# Reading a nanobody interface, swap by swap, on an HPt domain

The target is an HPt domain-containing protein from Halieaceae, and the binder is a nanobody.

Target sequence: MILGKFRAEIAGDIAALGELAASGDPEPIRALAHRLKGTCSNAQAMPISNVAKLLQTAMAAGDMSQAPGLINALQLERESLEQYLADKGL

Starting nanobody: QVQLQESGGGLVQAGGSLRLSCAASGSTIRYFTVGWYRQAPGKEREFVAAIKYDGSTKYADSVKGRFTISRDNAKNTVYLQMNSLKPEDTAVYYCAVIVGYIERAAYWGQGTQVTVSS

Computed backbone of the complex, before any changes:
């Protein structure tokens, strides 16, 4: 996977999760979190993938109360990935 | 952004106790590992204790049995209960939220001084 395309994709997916959270419906959030988990796992971005798994699990249980905090945690992990890549000159 | 504020430090006699607090704002810390570290003058910062999001804990050998880390997710706060304090525990204590790709903490508090007199 091309690194720039991957980075843009996960940023867009997390933004989309933020918009979906306003709807109150856990199922679209669960589905997108599931895809984000897979995309990040395949790219070896495990910290983001692990938080996406927690979001997927919480939404599968219908627990919308965790959505804002978990989406925030995804953003923090994405920022950490960006810092790591910057440190590597990428 | 996560901001961390430590409190509860001070001067205590050897054998005494202190309870440190690490209050977080700007973001929930519920889903992250939170750790306590300490730095004595002229020494490198060293690991003290950590608590994972699932509640599991780890301690440096020098503090096992004397220190207890805990978290209160409703208050967005992590605590370090320090018992049987020794002069060797004298240091600035820092809390940190550990974020993914950097094994070291990504967000640090300002620190709180603990001084243990003999």

Every structure and every outcome below is computed: a structure prediction model's interface score, not a laboratory assay, decides whether a swap counts as helping or hurting. Residues are numbered sequentially along each chain as shown.

## 1. Glycine in place of Val99

The first candidate puts glycine in place of Val99, in the binder's CDR3 loop. The swap is predicted to improve binding by a large margin, so it becomes the running best.

Val99 rests against the target's Ser80. Gly99 has no side chain and only grazes Glu77 and Ser80. Elsewhere, the binder's Val97 now reaches the target's Leu76 and Ile102 reaches Tyr84, while Thr28, Tyr31 and Phe32 in CDR1 each give up a contact. A likely reason for the gain is size: a smaller residue here may let the rest of CDR3 settle closer.

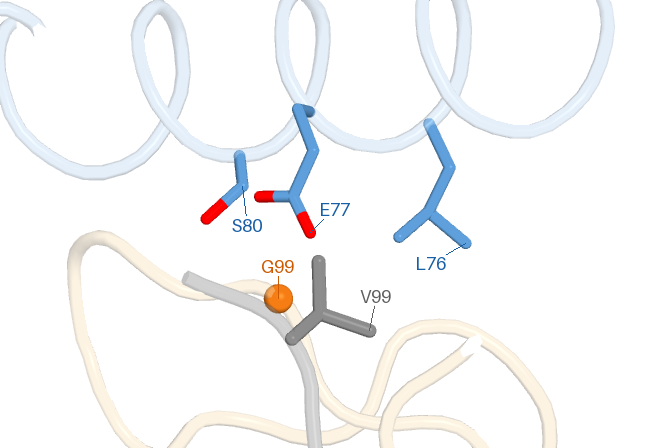
Glycine in place of Val99, with the old side chain gray, the new one orange and the target's Leu76, Glu77 and Ser80 blue. Dashes in these pictures mark polar contacts in a single prediction; some don't hold up in repeat predictions, and the text doesn't count them.

## 2. Histidine in place of Arg30, asparagine in place of Gly99

This candidate changes CDR1 and CDR3 together: histidine in place of Arg30 and asparagine in place of Gly99. Together the swaps are expected to hurt binding badly, and the running best stands.

Before the change, Arg30 makes only light contact with the target's Gln66, and Gly99 sits lightly by Glu77 and Ser80. Afterwards the model cannot place the binder with confidence, so there are no new contacts to read. Asparagine brings bulk back to position 99, which may be part of the problem, but the pair doesn't show which swap matters more.

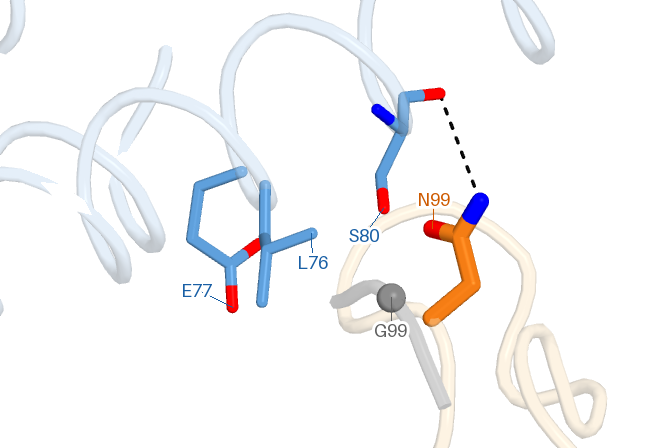
Asparagine in place of Gly99, near the target's Leu76, Glu77 and Ser80.

## 3. Four neighbors in CDR3

Here glycine replaces Ile98, leucine replaces Gly100, aspartate replaces Tyr101 and valine replaces Ile102. The set is predicted to impair binding severely, and it is not carried forward.

Tyr101 has the most to lose. Its ring lies among the target's Ala45, Pro47, Ile48, Ser80, Leu81 and Tyr84, its side chain hydrogen-bonds to the backbone of Ala45, and its own backbone bonds to Ser80. Gly100 adds backbone hydrogen bonds to Glu77 and Ser80, and Ile102 touches Gln83 and Tyr84. None of this survives in a trustworthy pose. Aspartate is small and charged, a poor match for so greasy a pocket, though four swaps at once leave the blame shared.

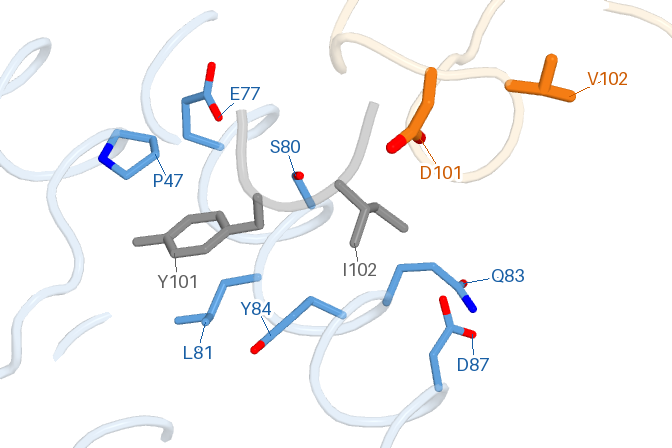
Aspartate in place of Tyr101 and valine in place of Ile102, laid onto the earlier design's pose, with the target's Pro47, Glu77, Ser80, Leu81, Gln83, Tyr84 and Asp87.

## 4. Arginine in place of Gly99

A single swap returns to position 99, this time with arginine in place of Gly99. It is expected to hurt binding badly, so glycine stays.

Gly99 lies beside the target's Glu77 and Ser80. Arginine's positive charge might seem welcome near an acidic glutamate, yet the model finds no placement it trusts. Since this swap stands alone, the predicted loss belongs to it, and the side chain's length and bulk are the plausible cause.

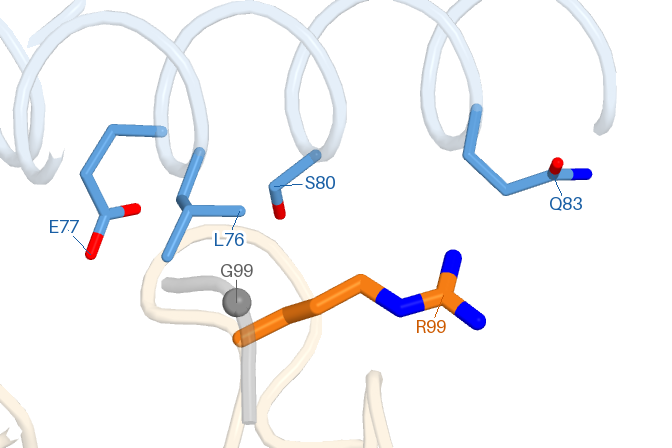
Arginine in place of Gly99, near the target's Leu76, Glu77, Ser80 and Gln83.

## 5. Changes at Ser27, Ile98, Gly99 and Arg104

This candidate carries glutamate in place of Ser27, phenylalanine in place of Ile98, serine in place of Gly99 and asparagine in place of Arg104. The combination is predicted to impair binding greatly, and the running best is kept.

In the running best, Ser27 hydrogen-bonds to the target's Asn72, while Arg104 lies along Gln83 and forms a salt bridge with Asp87. Asparagine carries no charge, so it can't replace that salt bridge, which may account for some of the loss. The other three swaps could also contribute, and the new pose is too uncertain to separate them.

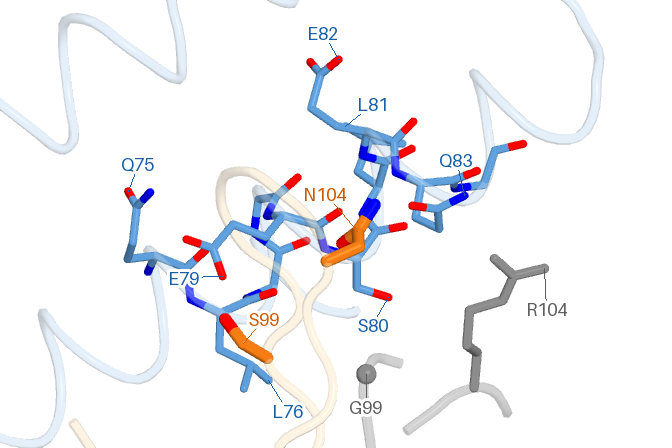
Serine in place of Gly99 and asparagine in place of Arg104, laid onto the earlier design's pose, with target residues from Gln75 to Tyr84 including Glu77, Ser80 and Gln83.

## 6. Aspartate in place of Thr28, isoleucine in place of Tyr101

Two swaps come together: aspartate in place of Thr28 in CDR1 and isoleucine in place of Tyr101 in CDR3. Binding is expected to suffer heavily, and neither swap is adopted.

This time the binder is modelled in a different pose. Asp28 sits against the target's Ser65 instead of grazing Gly69, and Ile101 holds no lasting contact where Tyr101 had reached six target residues. Isoleucine is greasy but lacks an aromatic ring, so grease alone may not be enough at this position. The swap at Thr28 might also have shifted the pose.

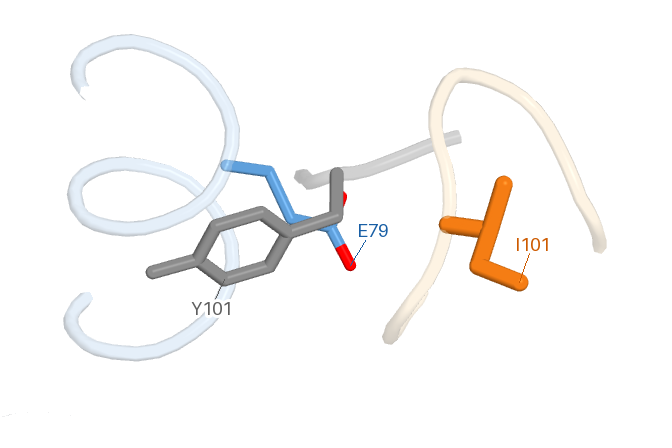
Isoleucine in place of Tyr101, with the old binder laid onto the new pose, near the target's Glu79.

## 7. Aspartate in place of Tyr31

One CDR1 swap is made here, aspartate in place of Tyr31. Alone, it is predicted to impair binding by a large margin, and tyrosine remains.

Tyr31 hydrogen-bonds to the target's Gln66 and lies across Gln66, Gly69 and Leu70. With aspartate, the model loses confidence in the whole arrangement. The likely reason is that a short, negatively charged side chain can't offer Leu70 and its neighbors the broad surface of a ring.

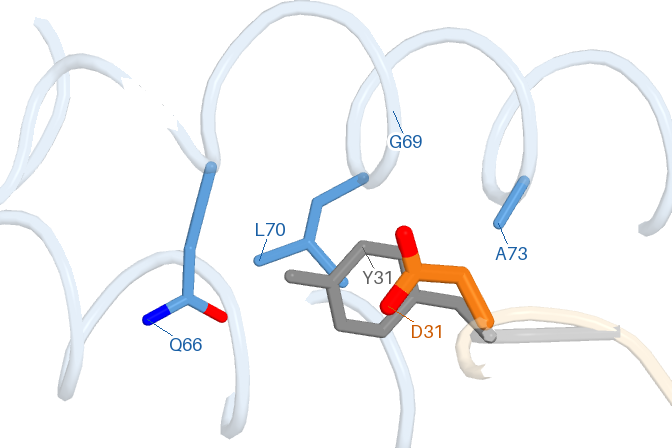
Aspartate in place of Tyr31, near the target's Gln66, Gly69, Leu70 and Ala73.

## 8. Arginine in place of Gly99, tryptophan in place of Tyr101

Arginine in place of Gly99 appears again, now beside tryptophan in place of Tyr101. The pair is expected to hurt binding badly, so the running best is unchanged.

Tryptophan is aromatic like tyrosine but larger, and it may be too big for the space between the target's Pro47, Ser80 and Leu81. That remains a guess: arginine at position 99 is predicted to do similar harm by itself, and no reliable pose shows where Trp101 would go.

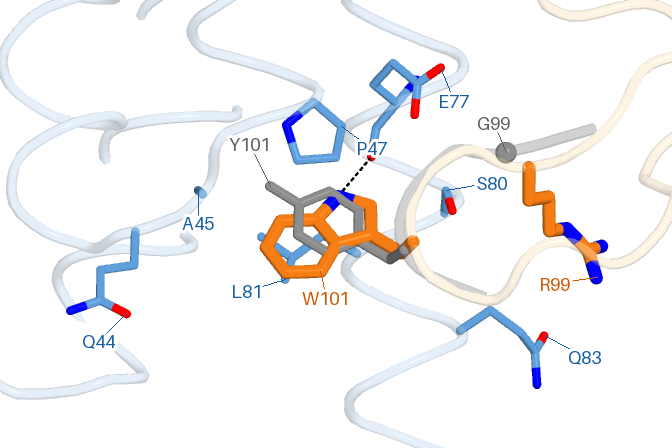
Tryptophan in place of Tyr101 and arginine in place of Gly99, near the target's Gln44, Ala45, Pro47, Glu77, Ser80, Leu81 and Gln83.

## 9. Asparagine in place of Phe32, phenylalanine in place of Tyr101

This candidate puts asparagine in place of Phe32 in CDR1 and phenylalanine in place of Tyr101 in CDR3. Together they are predicted to improve binding, and both are carried forward.

Phe101 gives up the side-chain hydrogen bond to the backbone of the target's Ala45. It keeps the contacts with Ala45, Pro47, Ile48, Ser80, Leu81 and Tyr84, adds Glu77, and retains its backbone hydrogen bond to Ser80. Asn32 only brushes Ala73 and Leu76, where Phe32 had lain against Asn72 and Ala73. Val97 also loses Leu76. The pocket around position 101 seems to value the ring more than the hydroxyl, but the gain can't be assigned to either swap.

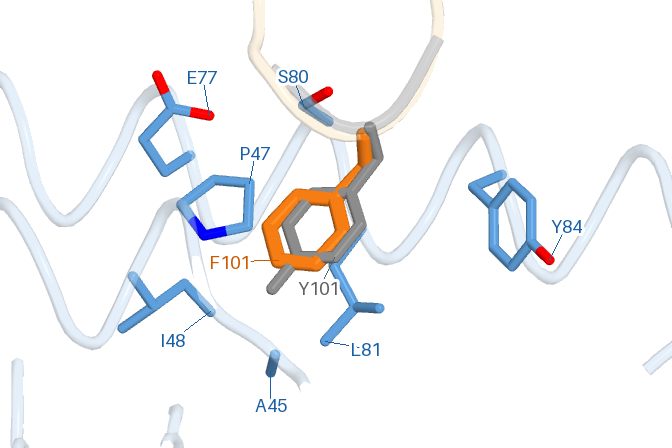
Phenylalanine in place of Tyr101, among the target's Ala45, Pro47, Ile48, Glu77, Ser80, Leu81 and Tyr84.

## 10. Glycine in place of Ser56

Glycine takes the place of Ser56 in CDR2. The swap is predicted to leave binding about the same, and the running best keeps its serine.

Neither residue holds a lasting contact with the target, which fits the neutral result.

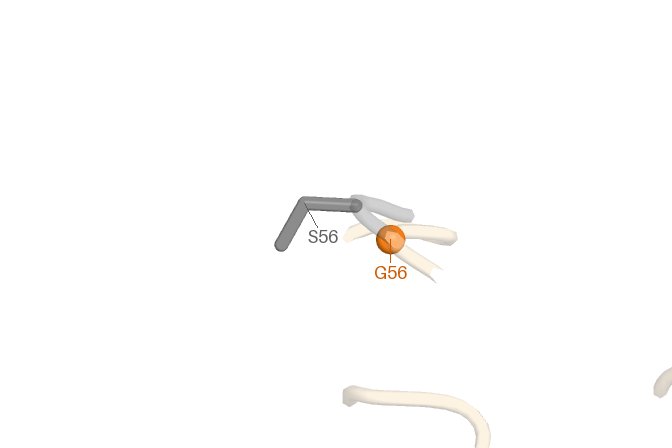
Glycine in place of Ser56, with no target residue close enough to be drawn.

## 11. Serine in place of Tyr53, leucine in place of Arg104

Serine replaces Tyr53 in CDR2, and leucine replaces Arg104 in CDR3. The two are expected to hurt binding badly and are left behind.

Tyr53 rests on the target's Leu54, a contact that small, polar serine is poorly suited to make. Arg104 pairs with the target's Asp87, and uncharged leucine cannot. Either loss could matter, but the new pose is too unsure to weigh them.

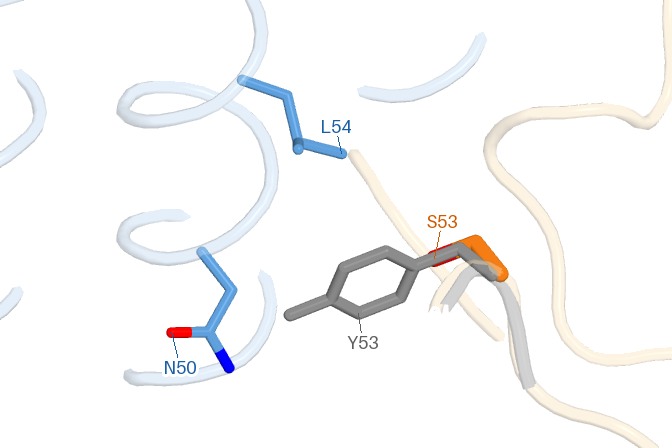
Serine in place of Tyr53, laid onto the earlier design's pose, near the target's Asn50 and Leu54.

## 12. Leucine in place of Thr28

A lone CDR1 swap puts leucine in place of Thr28. It is predicted to impair binding, clearly though not drastically, and threonine stays.

Thr28 sits against the target's Gly69. Leu28 misses that contact and only skims Asn72 and Leu76, while neighboring Ser27 loses its hydrogen bond to Asn72. The bulkier, greasy side chain probably fits this partly polar edge less well.

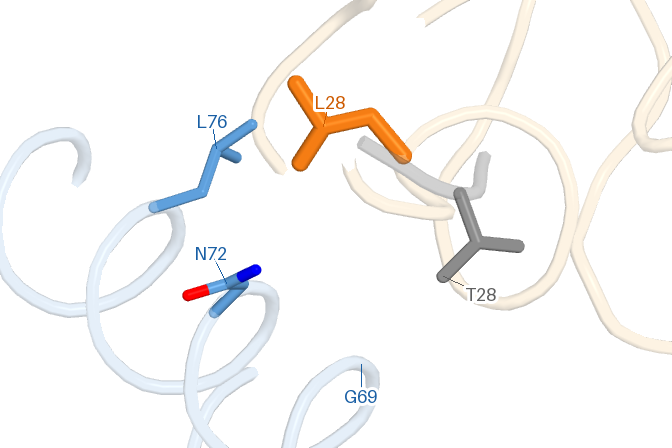
Leucine in place of Thr28, near the target's Gly69, Asn72 and Leu76.

## 13. Serine in place of Lys52

Serine takes the place of Lys52 in CDR2. Binding is expected to be worse, so lysine is retained.

Neither side chain holds a lasting contact with the target, so the contacts don't explain this result.

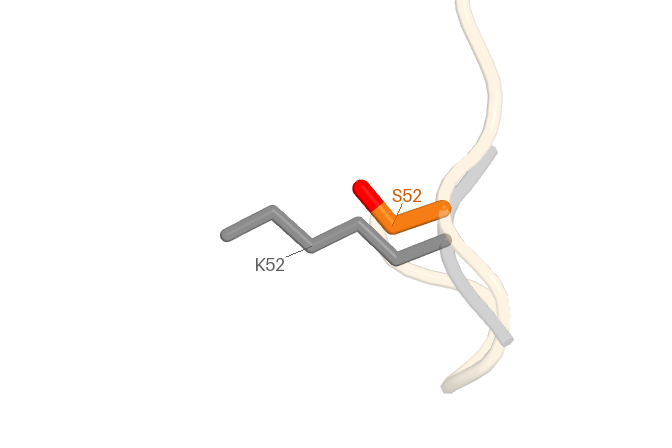
Serine in place of Lys52, with no target residue close enough to be drawn.

## 14. Lysine in place of Tyr31, aspartate in place of Tyr107

Both swaps replace a tyrosine with a charged residue: lysine in place of Tyr31 and aspartate in place of Tyr107. The pair is predicted to impair binding severely, and the running best holds.

Tyr31 hydrogen-bonds to the target's Gln66 and covers Gly69 and Leu70, while Tyr107 lies on Leu76. Charged side chains are poor partners for leucines, which may explain the collapse of the pose. How much each swap contributes is unclear.

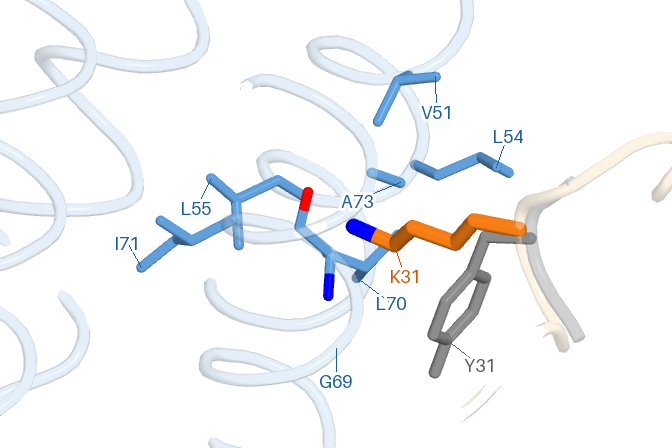
Lysine in place of Tyr31, laid onto the earlier design's pose, near the target's Val51, Leu54, Leu55, Gly69, Leu70, Ile71 and Ala73.

## 15. Changes at Tyr31, Ser56, Ile102 and Ala106

Four swaps arrive together: phenylalanine in place of Tyr31, glycine in place of Ser56, glycine in place of Ile102 and leucine in place of Ala106. The set is predicted to improve binding, and all four join the running best.

Phe31 loses the hydrogen bond to the target's Gln66 but still lies over Gln66, Gly69 and Leu70. Leu106 keeps Ala106's contact with Leu76 and adds Ser80. Gly102 retains only a light touch on Tyr84, where Ile102 had also met Gln83 and Asp87. Val97 regains Leu76, and Tyr107 gains a hydrogen bond to Glu79. Leucine's larger greasy surface may help at position 106, but no candidate tests it alone. Gly56 looked neutral by itself.

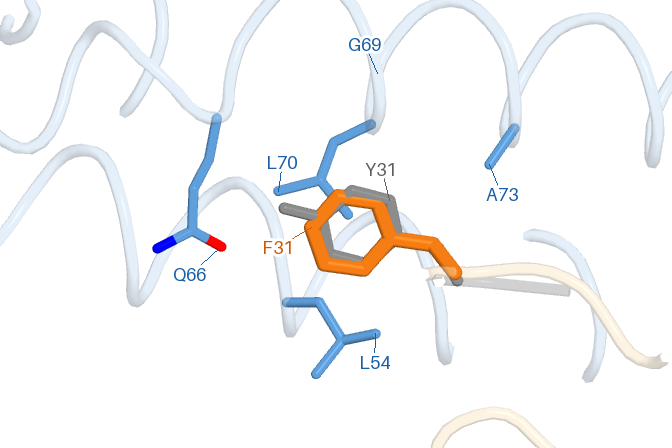
Phenylalanine in place of Tyr31, near the target's Leu54, Gln66, Gly69, Leu70 and Ala73.

## 16. Changes at Phe31, Ile98, Phe101 and Gly102

This candidate has leucine in place of Phe31, threonine in place of Ile98, isoleucine in place of Phe101 and tyrosine in place of Gly102. The combination is expected to hurt binding badly, and none of it is kept.

Two aromatic rings disappear at once. Phe31 had covered the target's Gln66, Gly69 and Leu70, and Phe101 had filled the pocket from Ala45 to Tyr84. Leucine and isoleucine are greasy but not aromatic, which may be why the pose is no longer dependable. The swaps at Ile98 and Gly102 could share the blame.

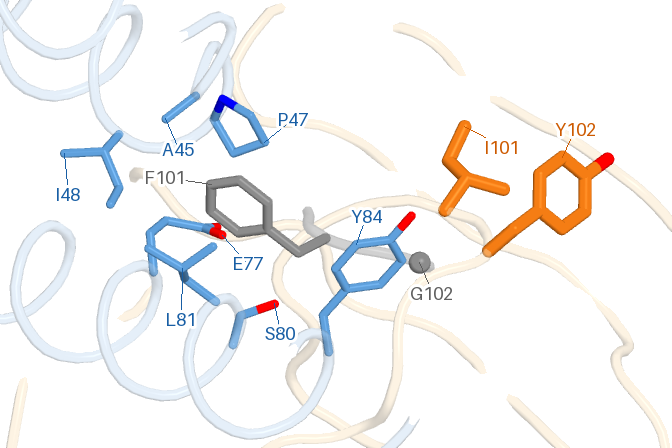
Isoleucine in place of Phe101 and tyrosine in place of Gly102, laid onto the earlier design's pose, near the target's Ala45, Pro47, Ile48, Glu77, Ser80, Leu81 and Tyr84.

## The final design

The best design overall is the candidate from section 15, predicted to be far better than the start.

Final nanobody: QVQLQESGGGLVQAGGSLRLSCAASGSTIRFNTVGWYRQAPGKEREFVAAIKYDGGTKYADSVKGRFTISRDNAKNTVYLQMNSLKPEDTAVYYCAVIGGFGERALYWGQGTQVTVSS

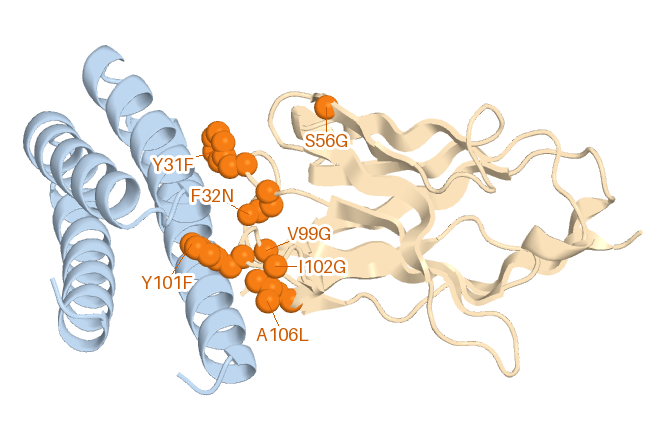
The whole final complex, with the target pale blue, the binder pale orange and the side chains that differ from the start shown as orange spheres.

## What this target wants from a binder

The predictions favor an aromatic side chain at binder position 101, set among the target's Ala45, Pro47, Ile48, Leu81 and Tyr84. Tyrosine and phenylalanine both appear in favored designs. Aspartate, isoleucine and tryptophan appear only in candidates that fared badly, always with other swaps.

Position 31 also favors a flat aromatic ring, over the target's Gln66, Gly69 and Leu70. Aspartate is predicted to fail there by itself; lysine and leucine fail in company.

Position 99 favors glycine. Valine is predicted to be much weaker and arginine fails alone, while asparagine and serine fail only in combinations. Adding bulk here is best avoided.

Around these, the predictions favor keeping Thr28 beside the target's Gly69, since leucine is worse, and keeping Lys52, for reasons the contacts don't show. Less certain, because the evidence comes from combined swaps, are Arg104 for its salt bridge with the target's Asp87, Tyr53 on Leu54, Tyr107 by Leu76 and Glu79, and leucine at position 106. Position 56, away from the target, appears free to vary between serine and glycine.